The target was an FHA domain-containing protein from Acidobacteriota.

Target sequence: MPVDTTEQSPLPSPRDTGKSEPLKLPVGRRLSLAVLDGPDAGMVYRIEKPRISIGRASADLTLNDTEASRLHAAIEVRDQLIMLNDLGSTNGTLIGGEKILGATEIGDKAEFQVGATTLMLIVTEDG

Starting minibinder: QKKFIKIFKKWAQNPSEITKEFLKIIFRRILKRLIESGESIKEIKEARKYYRKILKEFEKRIQ

In silico complex, binder last:
Amino acid sequence: MPVDTTEQSPLPSPRDTGKSEPLKLPVGRRLSLAVLDGPDAGMVYRIEKPRISIGRASADLTLNDTEASRLHAAIEVRDQLIMLNDLGSTNGTLIGGEKILGATEIGDKAEFQVGATTLMLIVTEDG
Amino acid sequence: QKKFIKIFKKWAQNPSEITKEFLKIIFRRILKRLIESGESIKEIKEARKYYRKILKEFEKRIQ
Repeated sequence: MPVDTTEQSPLPSPRDTGKSEPLKLPVGRRLSLAVLDGPDAGMVYRIEKPRISIGRASADLTLNDTEASRLHAAIEVRDQLIMLNDLGSTNGTLIGGEKILGATEIGDKAEFQVGATTLMLIVTEDG
Repeated sequence: QKKFIKIFKKWAQNPSEITKEFLKIIFRRILKRLIESGESIKEIKEARKYYRKILKEFEKRIQ
């Protein structure tokens, strides 16, 4: 005898509103940006909040790079999801020499370019 | 090339932000660049010894 087991489709509770993942640093991981090339080569910046801006002026990561826009790019972290986005920069934000067209997922050792500056994301596990 | 040495050493002194894997990647890039630029075998061996020493000290710190 077939039984209709299609579901009890309980409506989501009010807490399950379908919101996307919140901005949140991952538990058990450290996130840093190393500057590989450009005027600030050798700089290491720890990402200590889930959204940081990158640019020439008044950015969380402030570069001494005249080819970077004042607010050039941002990194947004949603636990394990790390997104790079261009903030309408003059020269674009590049991965592999190509401008990104929208928010782009990046991972450990991803390289990207802002102005004349090349950066690498470093993900370190907390032990 | 002295600029790269200073940067590599600075990175190796920062194990809270820098991983062994990252330093190994940079080490390979530096050696490849020296070979391709036509440096003498002696200079390449000295550079390799120097960077390897820095990398070994880093590995000790993270253990």

All structures and binding outcomes here were computed, and none was measured.

Consider F22L/R29Q, which was predicted to weaken binding relative to the start. On the binder's second helix, Phe22 had covered a hydrophobic patch of target Ala34, Leu36, Met120 and Ile122, while Arg29 had formed a salt bridge with target Glu111. Without the ring and the charge, the variant could not be placed reliably.

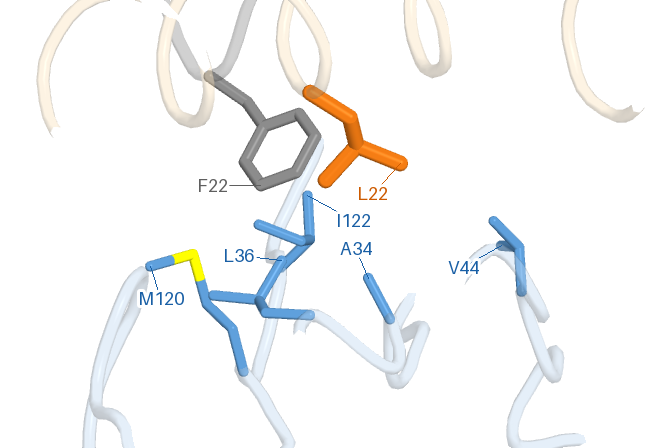
F22L near target Ala34, Leu36, Met120 and Ile122, with the old side chain gray, the new one orange and target residues blue. In every panel, a dashed line is a polar contact in that particular model; some don't hold up in repeat predictions, and the text doesn't count them.

The S16D/E17S/T19A variant was expected to bind less tightly than the incumbent, still the starting design. In the binder's loop, the Ser16 backbone had hydrogen-bonded to target Arg30, Glu17 had paired with target Arg46, and Thr19 had touched target Thr124. No dependable pose emerged, possibly because the shorter side chains at 17 and 19 gave up their contacts.

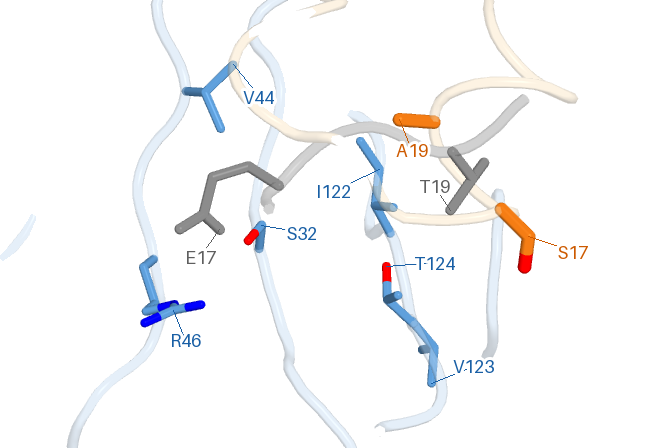
E17S and T19A, laid onto the earlier pose, near target Ser32, Arg46 and Thr124.

Logged E17Q/I18Y. Predicted affinity: worsened. In the binder's loop, glutamine removed the charge facing target Arg46, and tyrosine added bulk where Ile18 had only grazed target Val44 and Ile122. Either could have hurt, but the pose was too uncertain to tell.

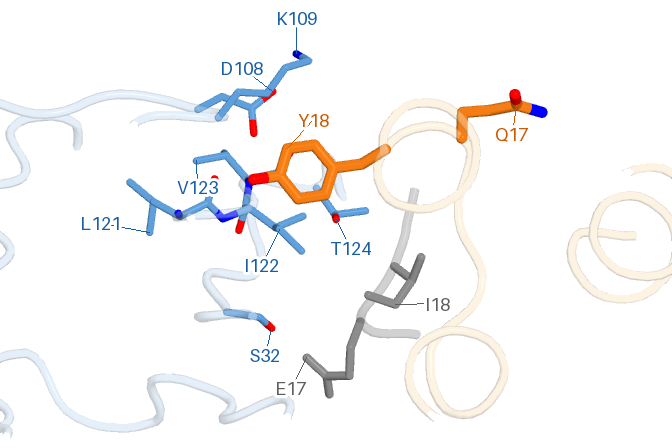
E17Q/I18Y, laid onto the earlier pose, near target Ser32, Ile122 and Thr124.

Consider I7W/T19D, which greatly improved predicted binding and became the incumbent. On the binder's first helix, Trp7 lay against target Ala41 and Gly42, as isoleucine had. Binder Asp19 traded contact with target Thr124 for a salt bridge to Lys109, despite the like charge of nearby target Asp108. The loop also gained backbone hydrogen bonds to target Arg30 and Ser32. Better loop anchoring was a plausible cause, although neither mutation was tested alone.

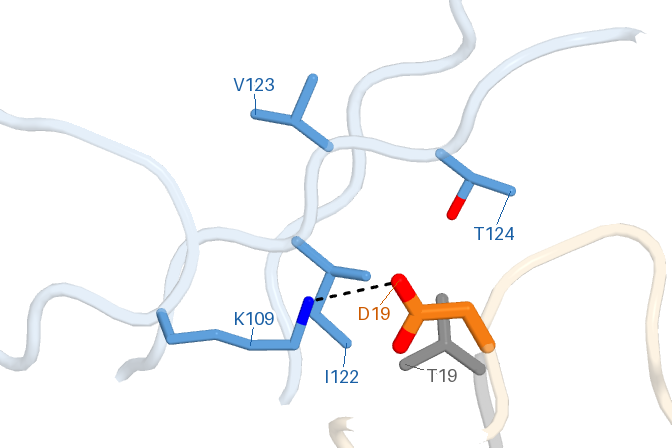
T19D near target Lys109, Ile122 and Thr124.

The S16A/D19E variant was expected to bind far less tightly than the incumbent. The binder's loop lost the Ser16 hydroxyl near target Arg30, and the acid paired with target Lys109 grew longer. No reliable pose was found, so keeping the charge was apparently not enough.

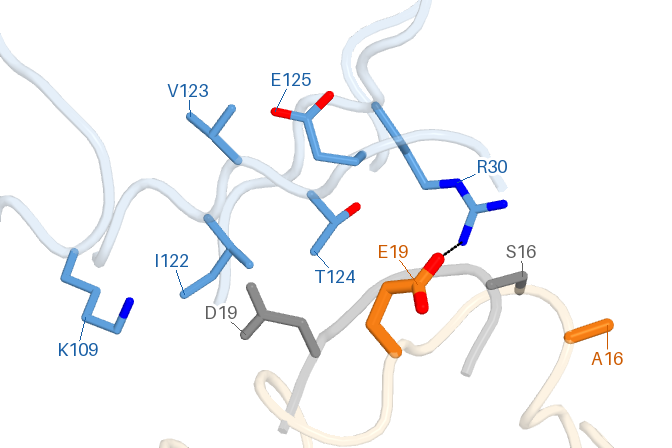
S16A/D19E near target Arg30, Lys109 and Thr124.

Logged D19E/F22L. Modelled affinity: much worse. The binder shifted, with Glu19 pairing with target Arg30 instead of Lys109, and the loop losing backbone hydrogen bonds to target Arg30 and Ser32. Binder Leu22 touched target Ser32 and Ile122, leaving the rest of the patch that phenylalanine had covered. The new salt bridge seemed a poor exchange for these losses.

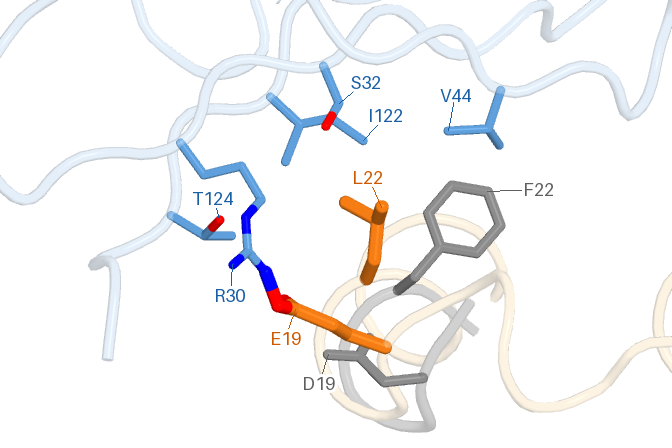
D19E/F22L, with the old binder laid onto the new pose, near target Arg30, Ser32 and Ile122.

Consider S16L/E17R/F22Y, which sharply weakened predicted binding. The binder's loop acquired a greasy side chain near target Arg30 and a positive charge near target Arg46, while Tyr22 brought a hydroxyl to the ring that had covered the hydrophobic patch. Repulsion or the cost of burying a polar group might have contributed, but there was no trustworthy pose to check.

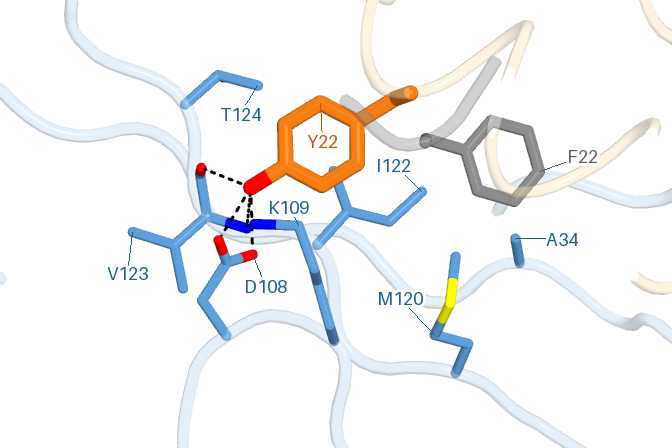
F22Y near target Ala34, Met120 and Ile122.

The W7T/W11L/N14H variant was expected to bind more tightly than the incumbent, and replaced it. On the binder's first helix, Thr7 still touched target Ala41, and Leu11 still touched target Gly42, though without tryptophan's hydrogen bond. In the loop, His14 reached target Val44, where asparagine had made no lasting contact. Binder Lys10 also met target Gly42, suggesting that smaller side chains let the helix settle differently.

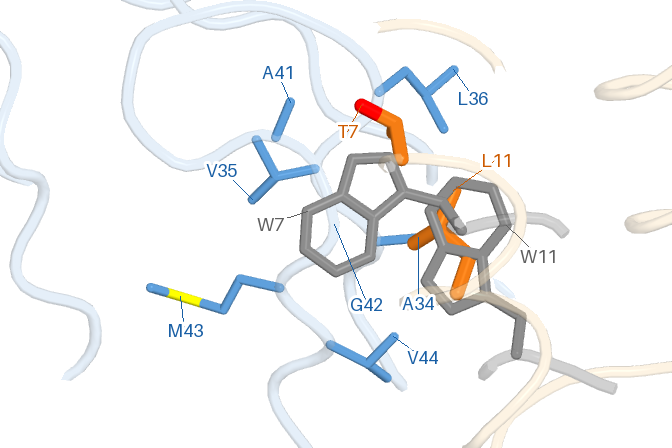
W7T and W11L near target Leu36, Ala41 and Gly42.

Logged T7V/D19W. Computed affinity: much worse. Valine removed the binder's hydroxyl beside target Ala41, and tryptophan put a large neutral ring in place of the loop acid paired with target Lys109. The latter was the more drastic change, but this step gave no reliable pose and did not separate the two.

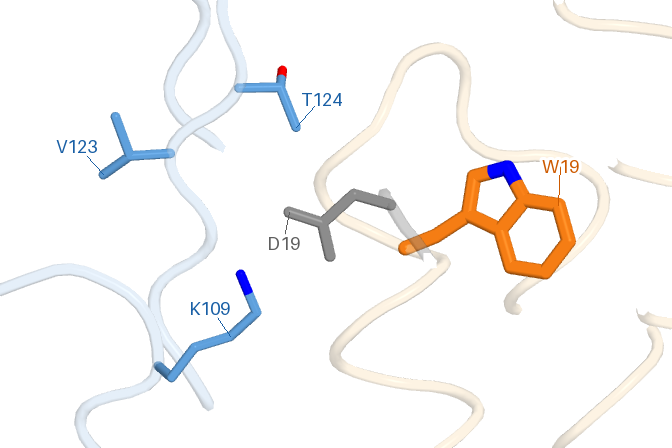
D19W, laid onto the earlier pose, near target Lys109, Val123 and Thr124.

Consider H14N/D19N/I25H, which made predicted binding far weaker. The binder gave up the ring touching target Val44 and the charge paired with target Lys109, while its Ile25, which had rested against that same lysine, became more polar. With the resulting pose uncertain, no single loss could be blamed.

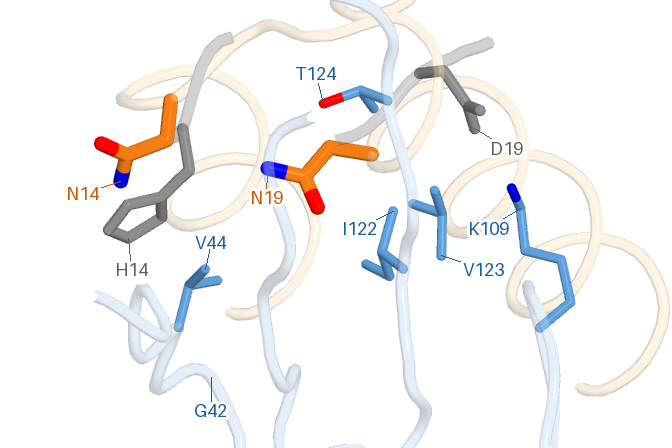
H14N and D19N, laid onto the earlier pose, near target Val44, Lys109 and Thr124.

The E21K/I25E variant was expected to bind far less tightly than the incumbent. Both positions on the binder's second helix had leaned on target Lys109. Lys21 lost that contact, perhaps through repulsion, and Glu25 kept it without forming a salt bridge. Binder Asp19 also lost its bridge to that lysine and its contact with target Thr124.

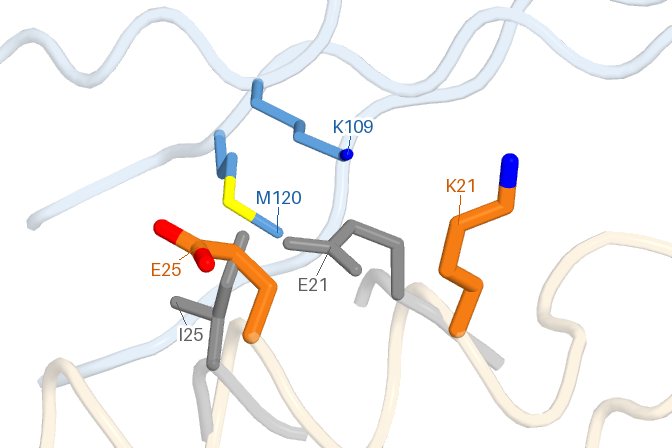
E21K/I25E near target Lys109 and Met120.

Logged F22A/I25F. Predicted affinity: improved, giving a new incumbent. Binder Ala22 retained only target Ile122 from the hydrophobic patch, but Phe25, a helical turn along, reached target Met120 as well as Lys109. Binder Glu17 gained a backbone hydrogen bond to target Thr124, while Asp19 lost both its salt bridge and its proximity to target Asp108. Shrinking one side chain may have made room for the other's ring.

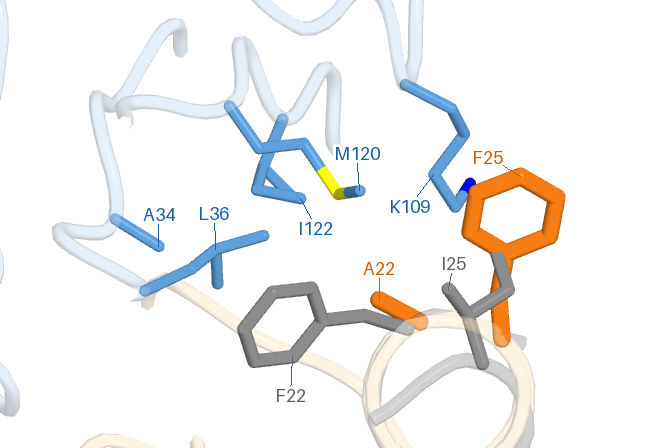
F22A/I25F near target Lys109, Met120 and Ile122.

Consider T7V/S16V/E17S, which weakened modelled binding. Binder Val7 kept threonine's contacts with target Leu36 and Ala41, so the loop seemed the likelier cause. There, Val16 touched target Arg30 without the earlier backbone hydrogen bond, and the short, neutral Ser17 bonded to target Ser32 but lost the links to target Arg46 and Thr124.

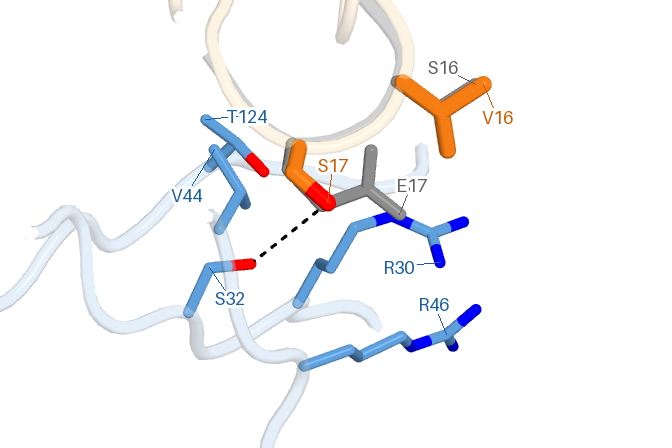
S16V and E17S near target Arg30, Ser32 and Arg46.

The I30F variant was expected to bind more tightly than the incumbent, and was carried forward. On the binder's second helix, Ile30 had made no consistent contact, whereas Phe30 reached target Leu36, as did neighbouring binder Arg29. This step isolated one mutation, and the gain probably came from the longer aromatic side chain covering more hydrophobic surface.

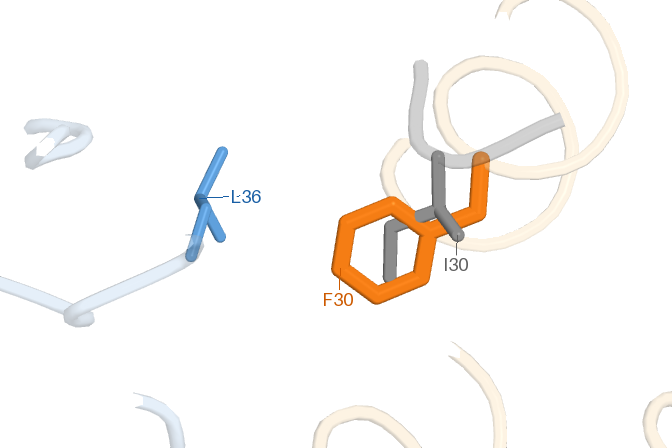
I30F near target Leu36.

Logged E17D/R33T. Predicted affinity: about the same, so the incumbent stayed. Binder Asp17 preserved the salt bridge to target Arg46 and hydrogen-bonded to target Ser32 instead of Thr124, suggesting that a shorter acid could serve. Position 33 on the binder's second helix had no persistent target contact before or after.

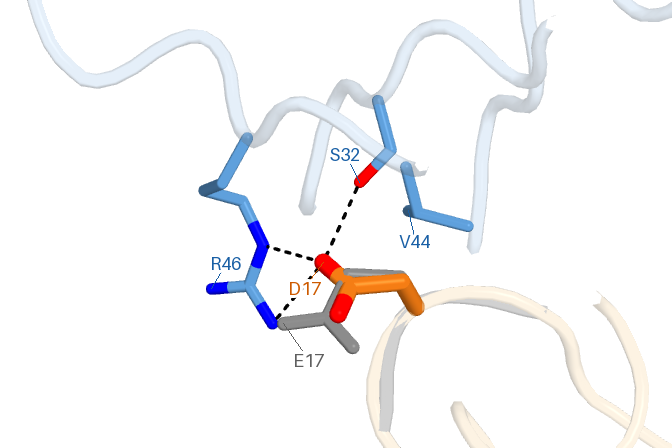
E17D near target Ser32, Val44 and Arg46.

Consider S16E/E17D, which left predicted binding roughly unchanged and was not kept. Binder Glu16 held the backbone hydrogen bond to target Arg30 and added one to target Arg46, which again paired with binder Asp17. The loop's main attachments survived, consistent with the similar outcome.

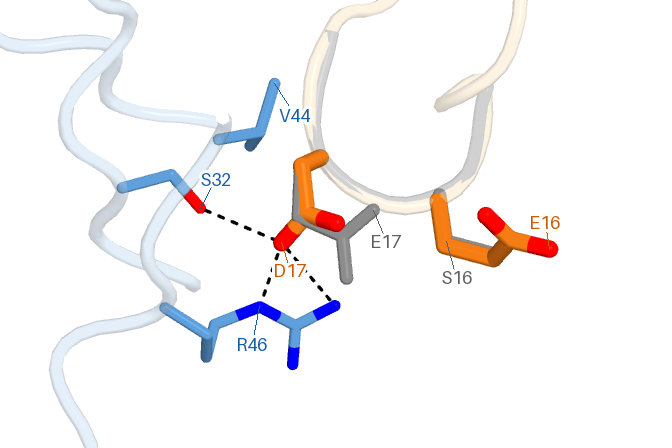
S16E/E17D near target Ser32, Val44 and Arg46.

The F25M/R29N variant was expected to bind far less tightly than the incumbent. Binder Met25 still touched target Lys109 and Met120, but Asn29 offered target Glu111 only a hydrogen bond in place of a salt bridge. Binder positions 7, 29 and 30 all lost target Leu36, and binder Lys3 lost its bridge to target Asp37, suggesting that both helices had loosened.

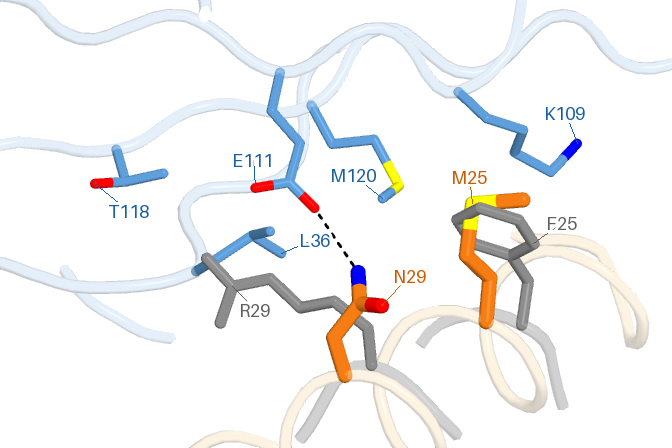
F25M/R29N near target Leu36, Lys109, Glu111 and Met120.

Logged D19N. Computed affinity: much worse. Binder Asp19 had rested on target Thr124, whereas Asn19 hydrogen-bonded to the backbone of target Gly42 in a shifted pose, and the first helix lost contacts with target Ala41 and Gly42. The two side chains are similar in size, which pointed to the charge, although aspartate's modest contact did not explain so large an effect.

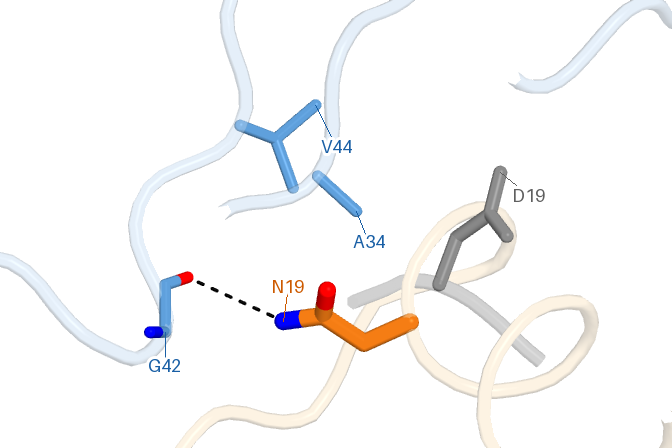
D19N, with the old binder laid onto the new pose, near target Ala34, Gly42 and Val44.

Consider K3A/A22L/F25E, which greatly weakened predicted binding. The binder lost the first-helix lysine paired with target Asp37, gained bulk beside target Ile122, and exchanged the ring on target Lys109 and Met120 for an acid. Any of these could have been costly, and no dependable pose was obtained.

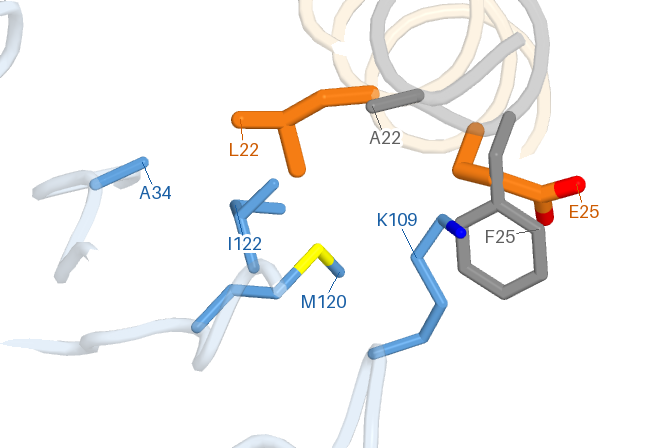
A22L and F25E, laid onto the earlier pose, near target Lys109, Met120 and Ile122.

The best design was the incumbent from the I30F step. It carried I7T/W11L/N14H/T19D/F22A/I25F/I30F and was predicted to bind far better than the start, with a confidently modelled interface.

Final minibinder: QKKFIKTFKKLAQHPSEIDKEALKFIFRRFLKRLIESGESIKEIKEARKYYRKILKEFEKRIQ

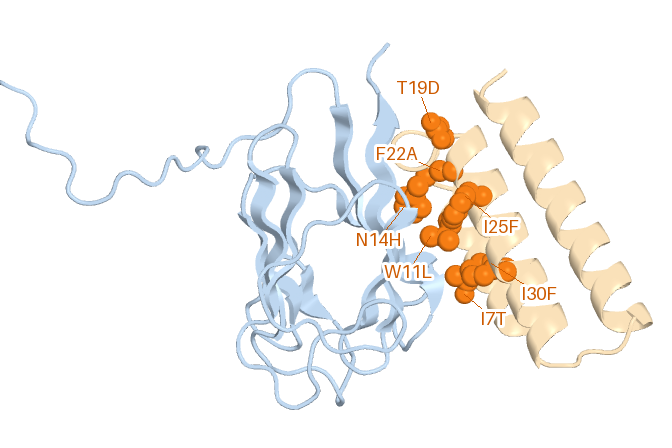
The whole final complex, with the target pale blue, the binder pale orange and side chains that differ from the start as orange spheres.

The predictions favored a binder that covered the hydrophobic face of the target's strands and paired with the charges around it. On the binder's second helix, this meant a small Ala22 against target Ile122, with aromatic Phe25, aliphatic Ile26 and aromatic Phe30 spread over target Met120 and Leu36. Binder Thr7, Leu11 and His14, favored as a group, lay along target Ala41, Gly42 and Val44. Binder Lys3 and Arg29 supplied positive charges for target Asp37 and Glu111. The binder's loop did best with a backbone hydrogen bond from position 16 to target Arg30, either acid at 17 for target Arg46, and aspartate specifically at 19.

The predictions argued against replacing binder Asp19, removing the charge at 17 or 29, placing leucine or tyrosine at 22, or making 25 polar. Only the benefit of I30F and the cost of D19N were isolated, so the other preferences remained inferences from mutations made together.